Designing a minibinder against MobC

The target is MobC from Eubacteriales, a relaxosome protein involved in plasmid mobilization. The site combines an exposed strand with neighbouring helices that carry many hydrophobic side chains and several charged ones.

Target sequence: MSMEKEKRENRFTIRFTESETACLMEKMKQIGIASTAAYIRSMALNGLILRVDLPEIRELLRLLRNMTNNLNQIARRLNTHGQIYETEIEELQQRQTEMWSMMRALLSRLETTQ

Starting binder, 66 residues: DIVINIDIDENGNITVEILSKDLSKMSRREKERVILKALILVLIKVASKEGDKKVVKLLKKYLKQV

A model of the two together, with the target as the first chain:
């Protein structure tokens, strides 16, 4: 009795416009699923839809922009002086750690909303 | 195998849709990797719209490592 398949006895009726149907068919084509019912069940029960806040993305981009500028400054000093200062290395390591911490926090929030 | 679709509306609402045949069979580690990849793709899209070519180049490099 532990392996008996559950019957699908519950029925829902939904209607799609022509444009919605075209969008649905394109999405099914992208991943190679032929059954509309199977696709709808998969996305309704297990779908990964993430909603992301633009201000949060812009904060991450500011951090990445700062890292890019720091790397360019380090490259220019190597070309000019042939070496890099210890304090610049430490600062870069700290910013990288901050970026990864922000990315992990955002990833954690996105995982809990799915 | 996995398709990631990103839409940004005029109000700054960002929707990411992840399509796969076997979403329910993905391990937690696989889901984390896909979500990280999706986040990087969102960052690339926003940075590209803002014209920040240096950040786009860096993000594409990170994407390859995921």
């Amino acid at each position: 009795m532990s392996m008996e398949k559950e019957k699908r006895e519950n029925r829902f009726t939904i209607r799609f416009t022509e444009s919605e149907t075209a969008c649905l068919m394109e999405k099914m084509k992208q991943i190679g699923i032929a059954s509309t019912a199977a696709y709808i069940r998969s996305m309704a029960l297990n779908g990964l839809i993430l909603r992301v806040d633009l201000p949060e993305i812009r904060e991450l981009l500011r951090l990445l922009r700062n890292m890019t500028n720091n790397l360019n400054q380090i490259a220019r000093r190597l070309n000019t002086h042939g070496q890099i200062y210890e304090t610049e290395i430490e600062e870069l390591q700290q910013r990288q750690t901050e970026m990864w911490s922000m990315m992990r926090a955002l990833l954690s929030r996105l995982e809990t909303t799915q | 195998d996995i398709v990631i679709n990103i839409d940004i509306d005029e109000n700054g609402n960002i929707t990411v849709e992840i399509l796969s045949k076997d979403l329910s069979k993905m391990s937690r580690r696989e889901k984390e990797r896909v979500i990280l990849k999706a986040l990087i793709l969102v960052l690339i899209k926003v940075a590209s719209k803002e014209g920040d070519k240096k950040v786009v180049k860096l993000l594409k490099k990170y994407l390859k490592q995921v």

The binder lays its second strand along target residues Leu48 to Val52 and rests its two helices against the target's helices. Every structure and binding outcome here is a computed prediction, with nothing measured in an assay. Each step mutates the best binder so far, called the reference, and is compared with it.

Step 1. With p.Glu32Arg, the binder's predicted hold on the target is firmer. In the binder's first helix, Glu32 sits close to the like charge of target Glu111. Arginine forms a salt bridge with that glutamate and also packs against target Leu107. Turning repulsion into attraction is the likely benefit, and this variant becomes the reference.

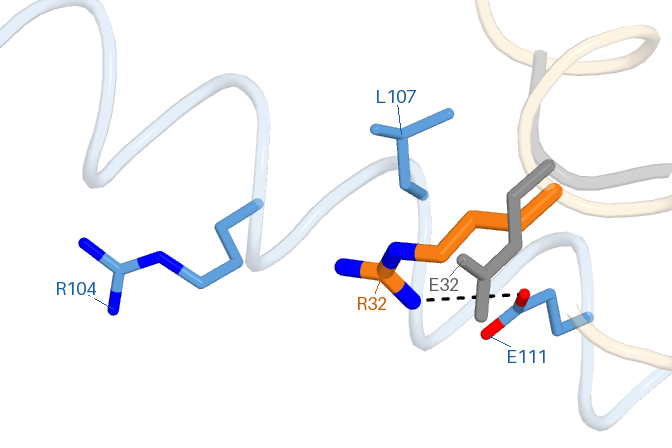
p.Glu32Arg near target Leu107 and Glu111, with the old side chain in gray, the new one in orange and target residues in blue. Dashes in these pictures mark polar contacts in a single prediction; a bond that most other predictions lack is treated as absent in the text.

Step 2. Together, p.Leu39Phe and p.Val55Ser sharply reduce predicted binding. Binder Leu39, in the first helix, lies against target Met103 and Leu106, and phenylalanine keeps only Leu106. Binder Val55, in the second helix, covers target Leu64 and Arg65, whereas serine merely grazes Arg65. Either the added bulk or the lost hydrophobic surface could be responsible, and both mutations are dropped.

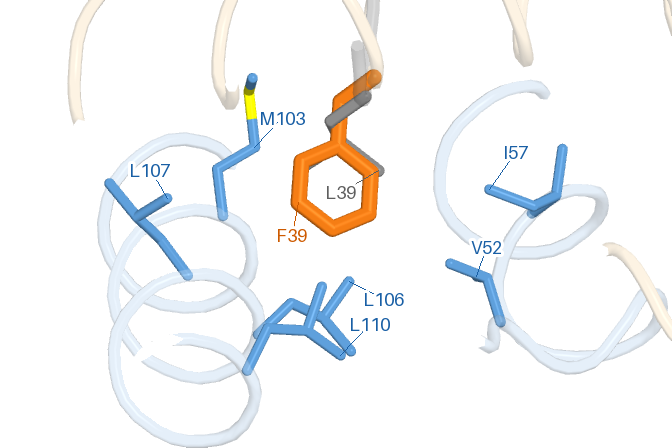
p.Leu39Phe among target Ile57, Met103, Leu106 and Leu107.

Step 3. The predicted verdict on p.Leu19Tyr is that it is inconsequential. On the binder's second strand, leucine touches target Lys27, Ile31 and Met43, and tyrosine retains the last two. This spot seems to have room for a ring without rewarding it here, so the reference stands.

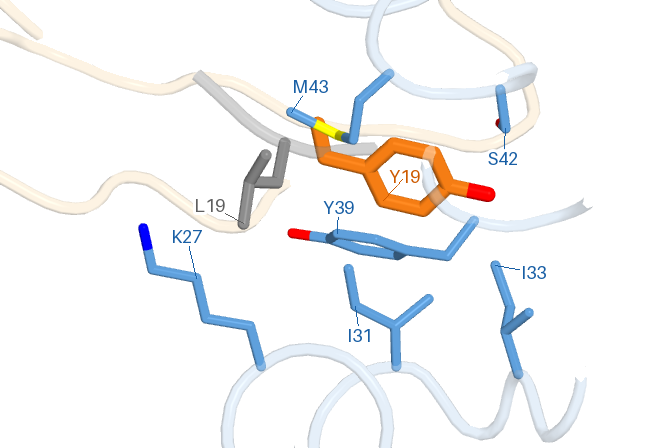
p.Leu19Tyr beside target Lys27, Ile31 and Met43.

Step 4. The form carrying p.Ile14Val and p.Glu50Gln is expected to perform worse than the reference. Valine preserves the binder strand's backbone pairing with target Val52 and its packing on Val52 and Leu54. Glutamine, in the binder's first helix, trades salt bridges to target Arg58 and Arg65 for a hydrogen bond to Arg65. The lost charge is the more visible change, but this pair cannot show which mutation matters. Neither is kept.

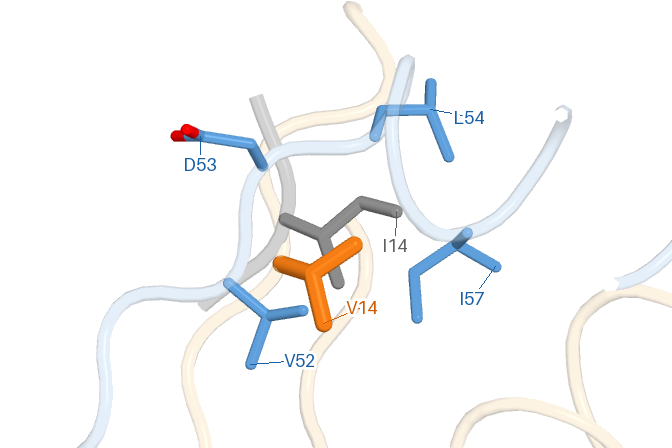
p.Ile14Val near target Val52, Leu54 and Ile57.

Step 5. Combining p.Leu23Ala and p.Leu39Ser leaves the modelled grip far looser. In the reference, binder loop residue Leu23 rests on target Asn46 and Gly47, and binder Leu39 on target Met103 and Leu106. The variant cannot be placed reliably on the target, so its contacts are unknown. Shrinking both leucines plausibly removes too much packing, and the pair is discarded.

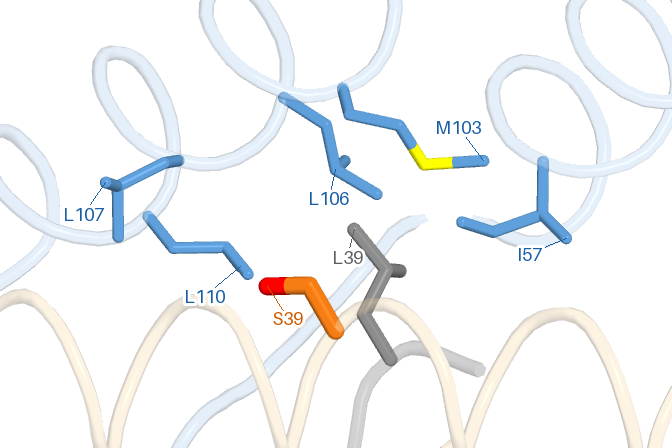
p.Leu39Ser with target Met103, Leu106 and Leu107.

Step 6. p.Leu43Lys cuts predicted binding steeply. Leu43, in the binder's first helix, nestles against target Ile57, Leu60 and Leu61, and with lysine the model finds no trustworthy arrangement of the complex. Burying a charge among these hydrocarbon side chains is probably too costly. Leucine stays.

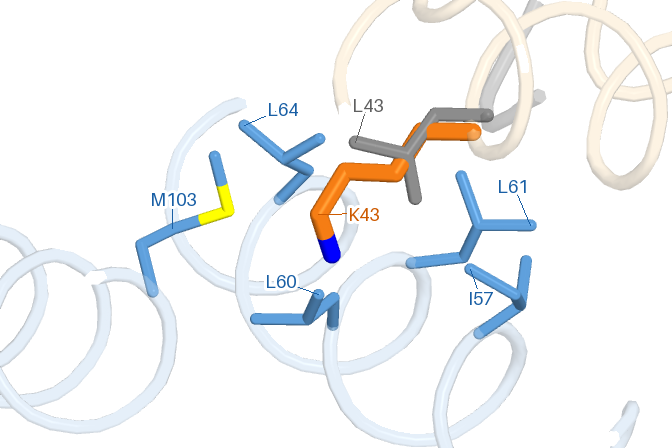
p.Leu43Lys, laid onto the earlier design's pose, near target Ile57, Leu60 and Leu61.

Step 7. Paired, p.Leu19Lys and p.Leu39Met are computed to be detrimental. Binder Lys19 hydrogen-bonds to target Ser42 and keeps Met43, but gives up the leucine's contacts with Lys27 and Ile31. Binder Met39 loses target Met103, keeps Leu106 and reaches Val52 and Leu110. The new contacts apparently fail to replace the old, though the cost cannot be assigned to either mutation. The reference is unchanged.

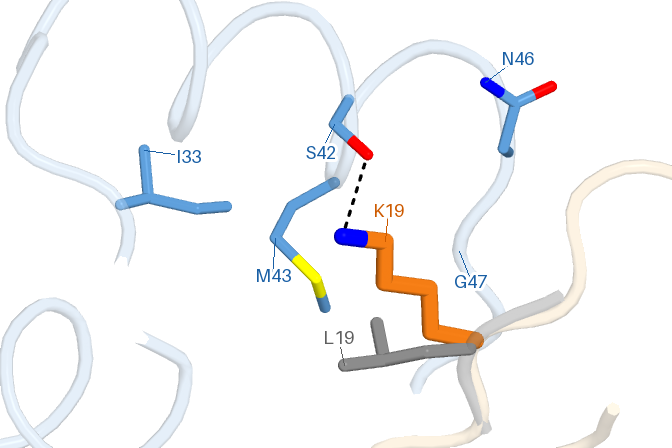
p.Leu19Lys near target Ser42 and Met43, with the old binder laid onto the new pose.

Step 8. Against the target, the p.Lys54Asp form is predicted to outperform the reference. Lysine in the binder's second helix simply leans on target Thr68. Aspartate keeps that contact and adds a hydrogen bond to target Asn72. A short hydrogen-bond acceptor seems to suit this polar edge better than a long, flexible cation. The mutation joins Arg32 in the new reference.

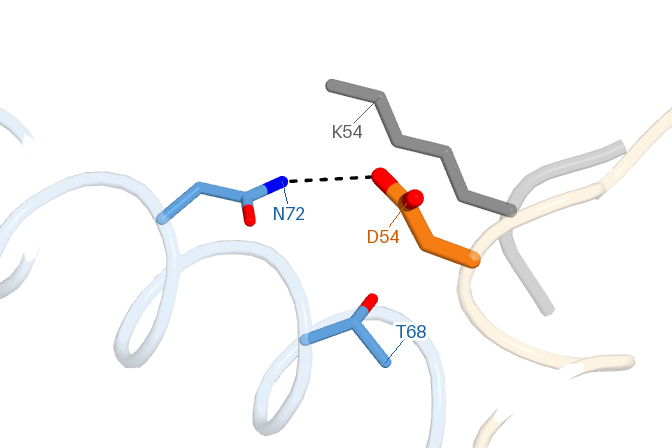
p.Lys54Asp beside target Thr68 and Asn72.

Step 9. With p.Leu39Phe alone, the computed hold is much weaker. The ring reaches target Ile57 and Leu60 and keeps Met103 and Leu106, but loses Leu107. One helical turn away, binder Ile35 loses target Leu110 and Glu111. The bulkier side chain may be levering the helix out of its seat, and it could by itself explain the loss in step 2. It is not adopted.

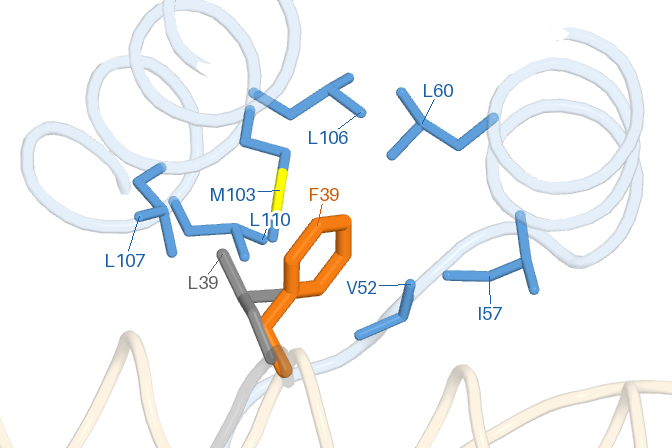
p.Leu39Phe surrounded by target Ile57, Leu60, Met103, Leu106 and Leu107.

Step 10. p.Glu50Leu does essentially nothing to predicted binding, and the reference stays. The salt bridges to target Arg58 and Arg65 vanish, and leucine only brushes target Leu61, while elsewhere binder Arg28 gains a salt bridge to target Glu111. The original bridges appear dispensable, perhaps because water competes for them or other contacts compensate. That makes the lost charge a less convincing explanation for step 4.

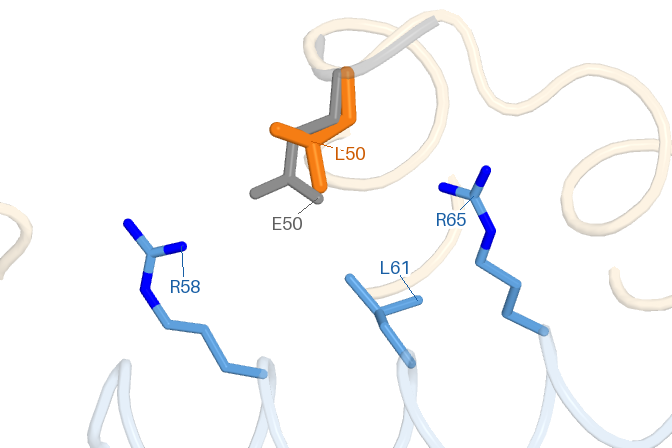
p.Glu50Leu near target Arg58, Leu61 and Arg65.

Step 11. The predicted verdict on p.Val16Ile with p.Val46Gly is strongly detrimental. On the binder's strand, isoleucine keeps valine's backbone pairing and packing with target Leu50. In the first helix, binder Val46 contacts target Leu54, Ile57 and Leu61, while glycine scarcely reaches Leu61. Glycine leaves a gap and tends to destabilize helices, making it the likelier culprit, though it is not tested alone. Both mutations are left behind.

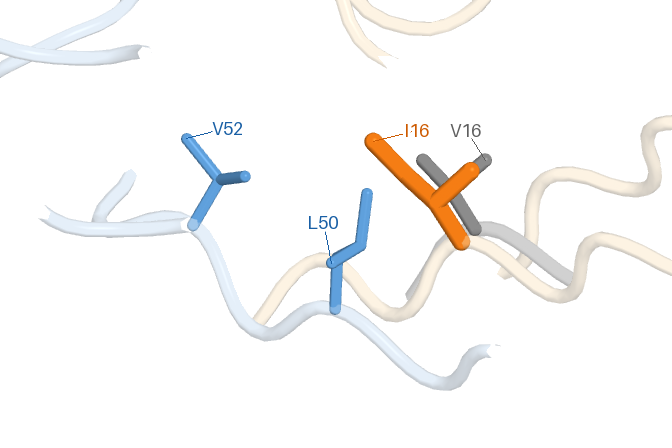
p.Val16Ile next to target Leu50 and Val52.

Step 12. The p.Thr15Glu form is expected to perform on a par with the reference. Threonine, on the binder's second strand, makes only glancing contact with target Ile49, Leu50 and Arg51. Glutamate packs against Ile49 and forms a salt bridge with Arg51. The added contacts bring no clear gain, possibly offset by glutamate's weaker preference for strands, and threonine remains.

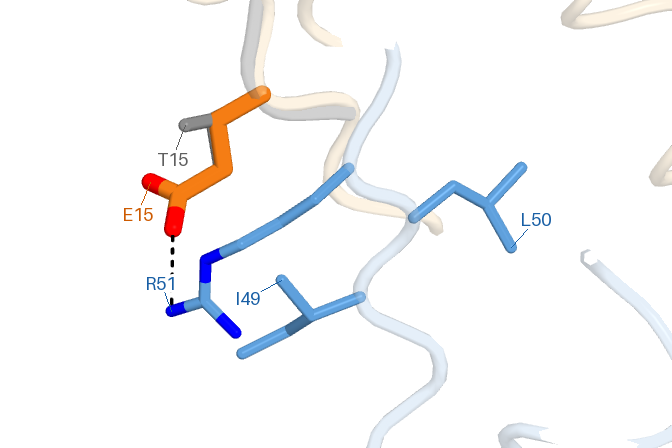
p.Thr15Glu beside target Ile49, Leu50 and Arg51.

Step 13. p.Ile35Ser greatly loosens the predicted hold. From the binder's first helix, Ile35 spans target Leu50 on the strand and Leu107, Leu110 and Glu111 on a helix. Serine retains just a faint contact with Leu107. A small polar side chain presumably leaves this hydrophobic junction unfilled, so isoleucine is retained.

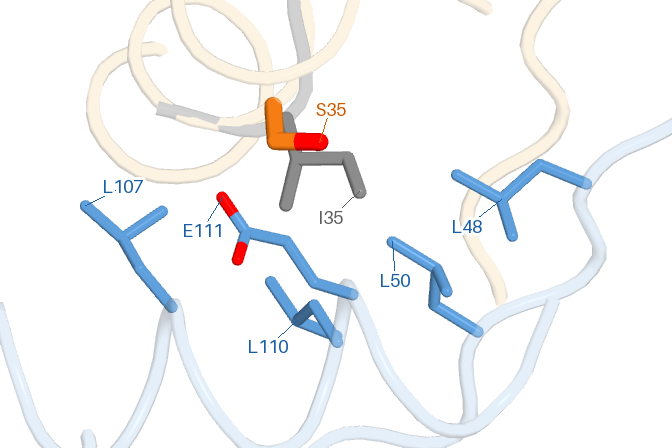
p.Ile35Ser among target Leu50, Leu107, Leu110 and Glu111.

Step 14. p.Ile14Leu reduces modelled binding and is set aside. Leucine has the same backbone pairing with target Val52 and the same packing partners, Val52 and Leu54, so the local contacts do not explain the drop. Farther off, binder Val3 loses target Gln30 and binder Tyr62 loses target Met99. Since the valine variant in step 4 also fares worse, isoleucine's particular size and branching may matter.

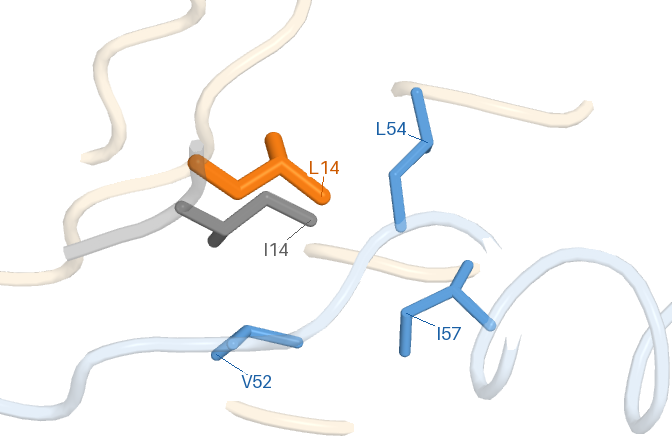
p.Ile14Leu near target Val52, Leu54 and Ile57.

Step 15. Together, p.Leu19Tyr and p.Lys61Phe are computed to be beneficial, and both enter the reference. Binder Tyr19 gives up target Ile31, keeps Met43, and both packs against and hydrogen-bonds to Ser42. Position 61, in the binder's second helix, has no lasting target contact with either side chain. Elsewhere, binder Ile18, Ile35 and Leu36 pick up target Leu50, Leu48 and Trp100, respectively. Tyrosine alone is neutral on the earlier reference in step 3, so phenylalanine may help indirectly, but the credit belongs to the pair.

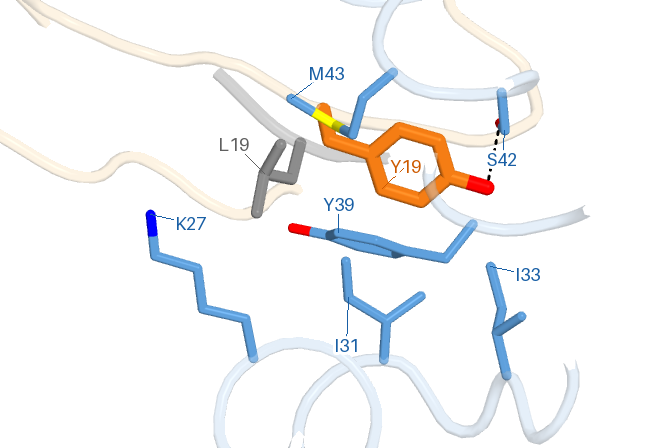
p.Leu19Tyr near target Ile31, Ser42 and Met43.

Step 16. The form with p.Asn5Lys and p.Lys49Met is predicted to match the reference, and is not carried forward. Neither position, in the binder's first strand and first helix respectively, holds a steady target contact before or after. The binder's loop gains backbone hydrogen bonds to target Asn46, while binder Glu17 loses its salt bridge to target Lys27. These shifts may simply cancel.

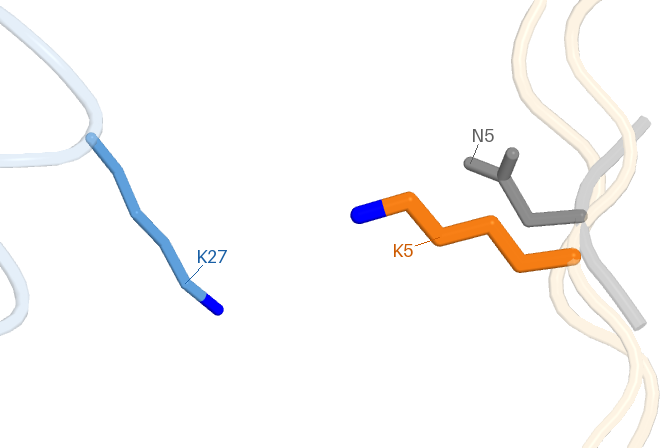
p.Asn5Lys with target Lys27.

Step 17. With p.Lys21Pro, the predicted hold is neither firmer nor looser. Lysine in this binder loop has no consistent partner on the target, and proline just skims target Asn46. The loop seems to tolerate proline's rigidity without profiting from it, and the reference stands.

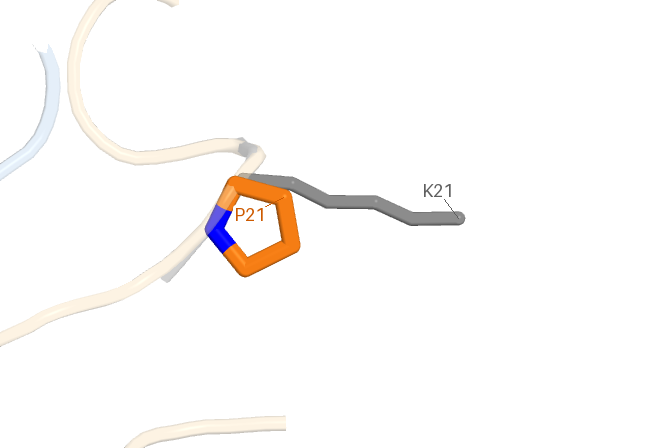
p.Lys21Pro, with no target residue close enough to be drawn.

The best design overall comes from step 15 and carries p.Leu19Tyr, p.Glu32Arg, p.Lys54Asp and p.Lys61Phe. Its interface is modelled with confidence, and it is predicted to bind far better than the starting binder.

Final sequence: DIVINIDIDENGNITVEIYSKDLSKMSRREKRRVILKALILVLIKVASKEGDKDVVKLLKFYLKQV

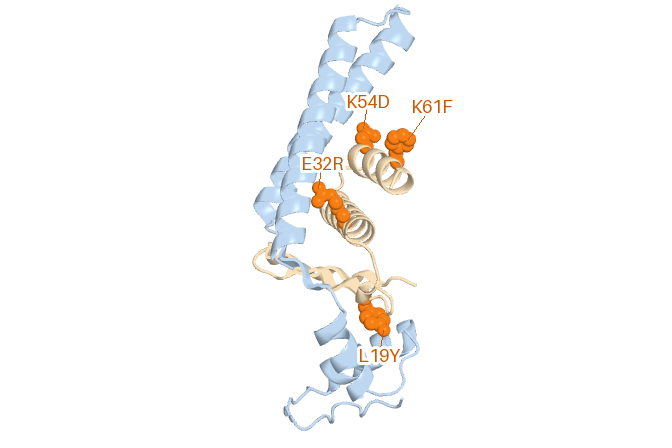
The final complex, with the target in pale blue, the binder in pale orange and side chains that differ from the start as orange spheres.

What the predictions favor against MobC is a paired strand beside a closely fitted hydrophobic helix. Binder Ile14, Val16 and Ile18 pair with target Val52, Leu50 and Leu48, and isoleucine is the preferred side chain tried at 14. Binder Ile35, Leu39 and Leu43 supply aliphatic packing against the surface formed by target Leu50, Ile57, Leu60, Leu61, Met103, Leu106, Leu107 and Leu110. Binder Val46 and Val55 extend that packing, though their importance is inferred only from paired mutations.

At the edges, the predictions favor a positive side chain at binder position 32 facing target Glu111, and a short acceptor at 54 facing target Asn72. Tyrosine at binder position 19, beside target Ser42, is favored in company with Phe61. Salt bridges from binder positions 15 and 50 appear optional. The changes to avoid are a small polar residue at 35, an aromatic ring at 39, a positive charge at 43 and, less certainly, shrinking the side chains at 39, 46 or 55.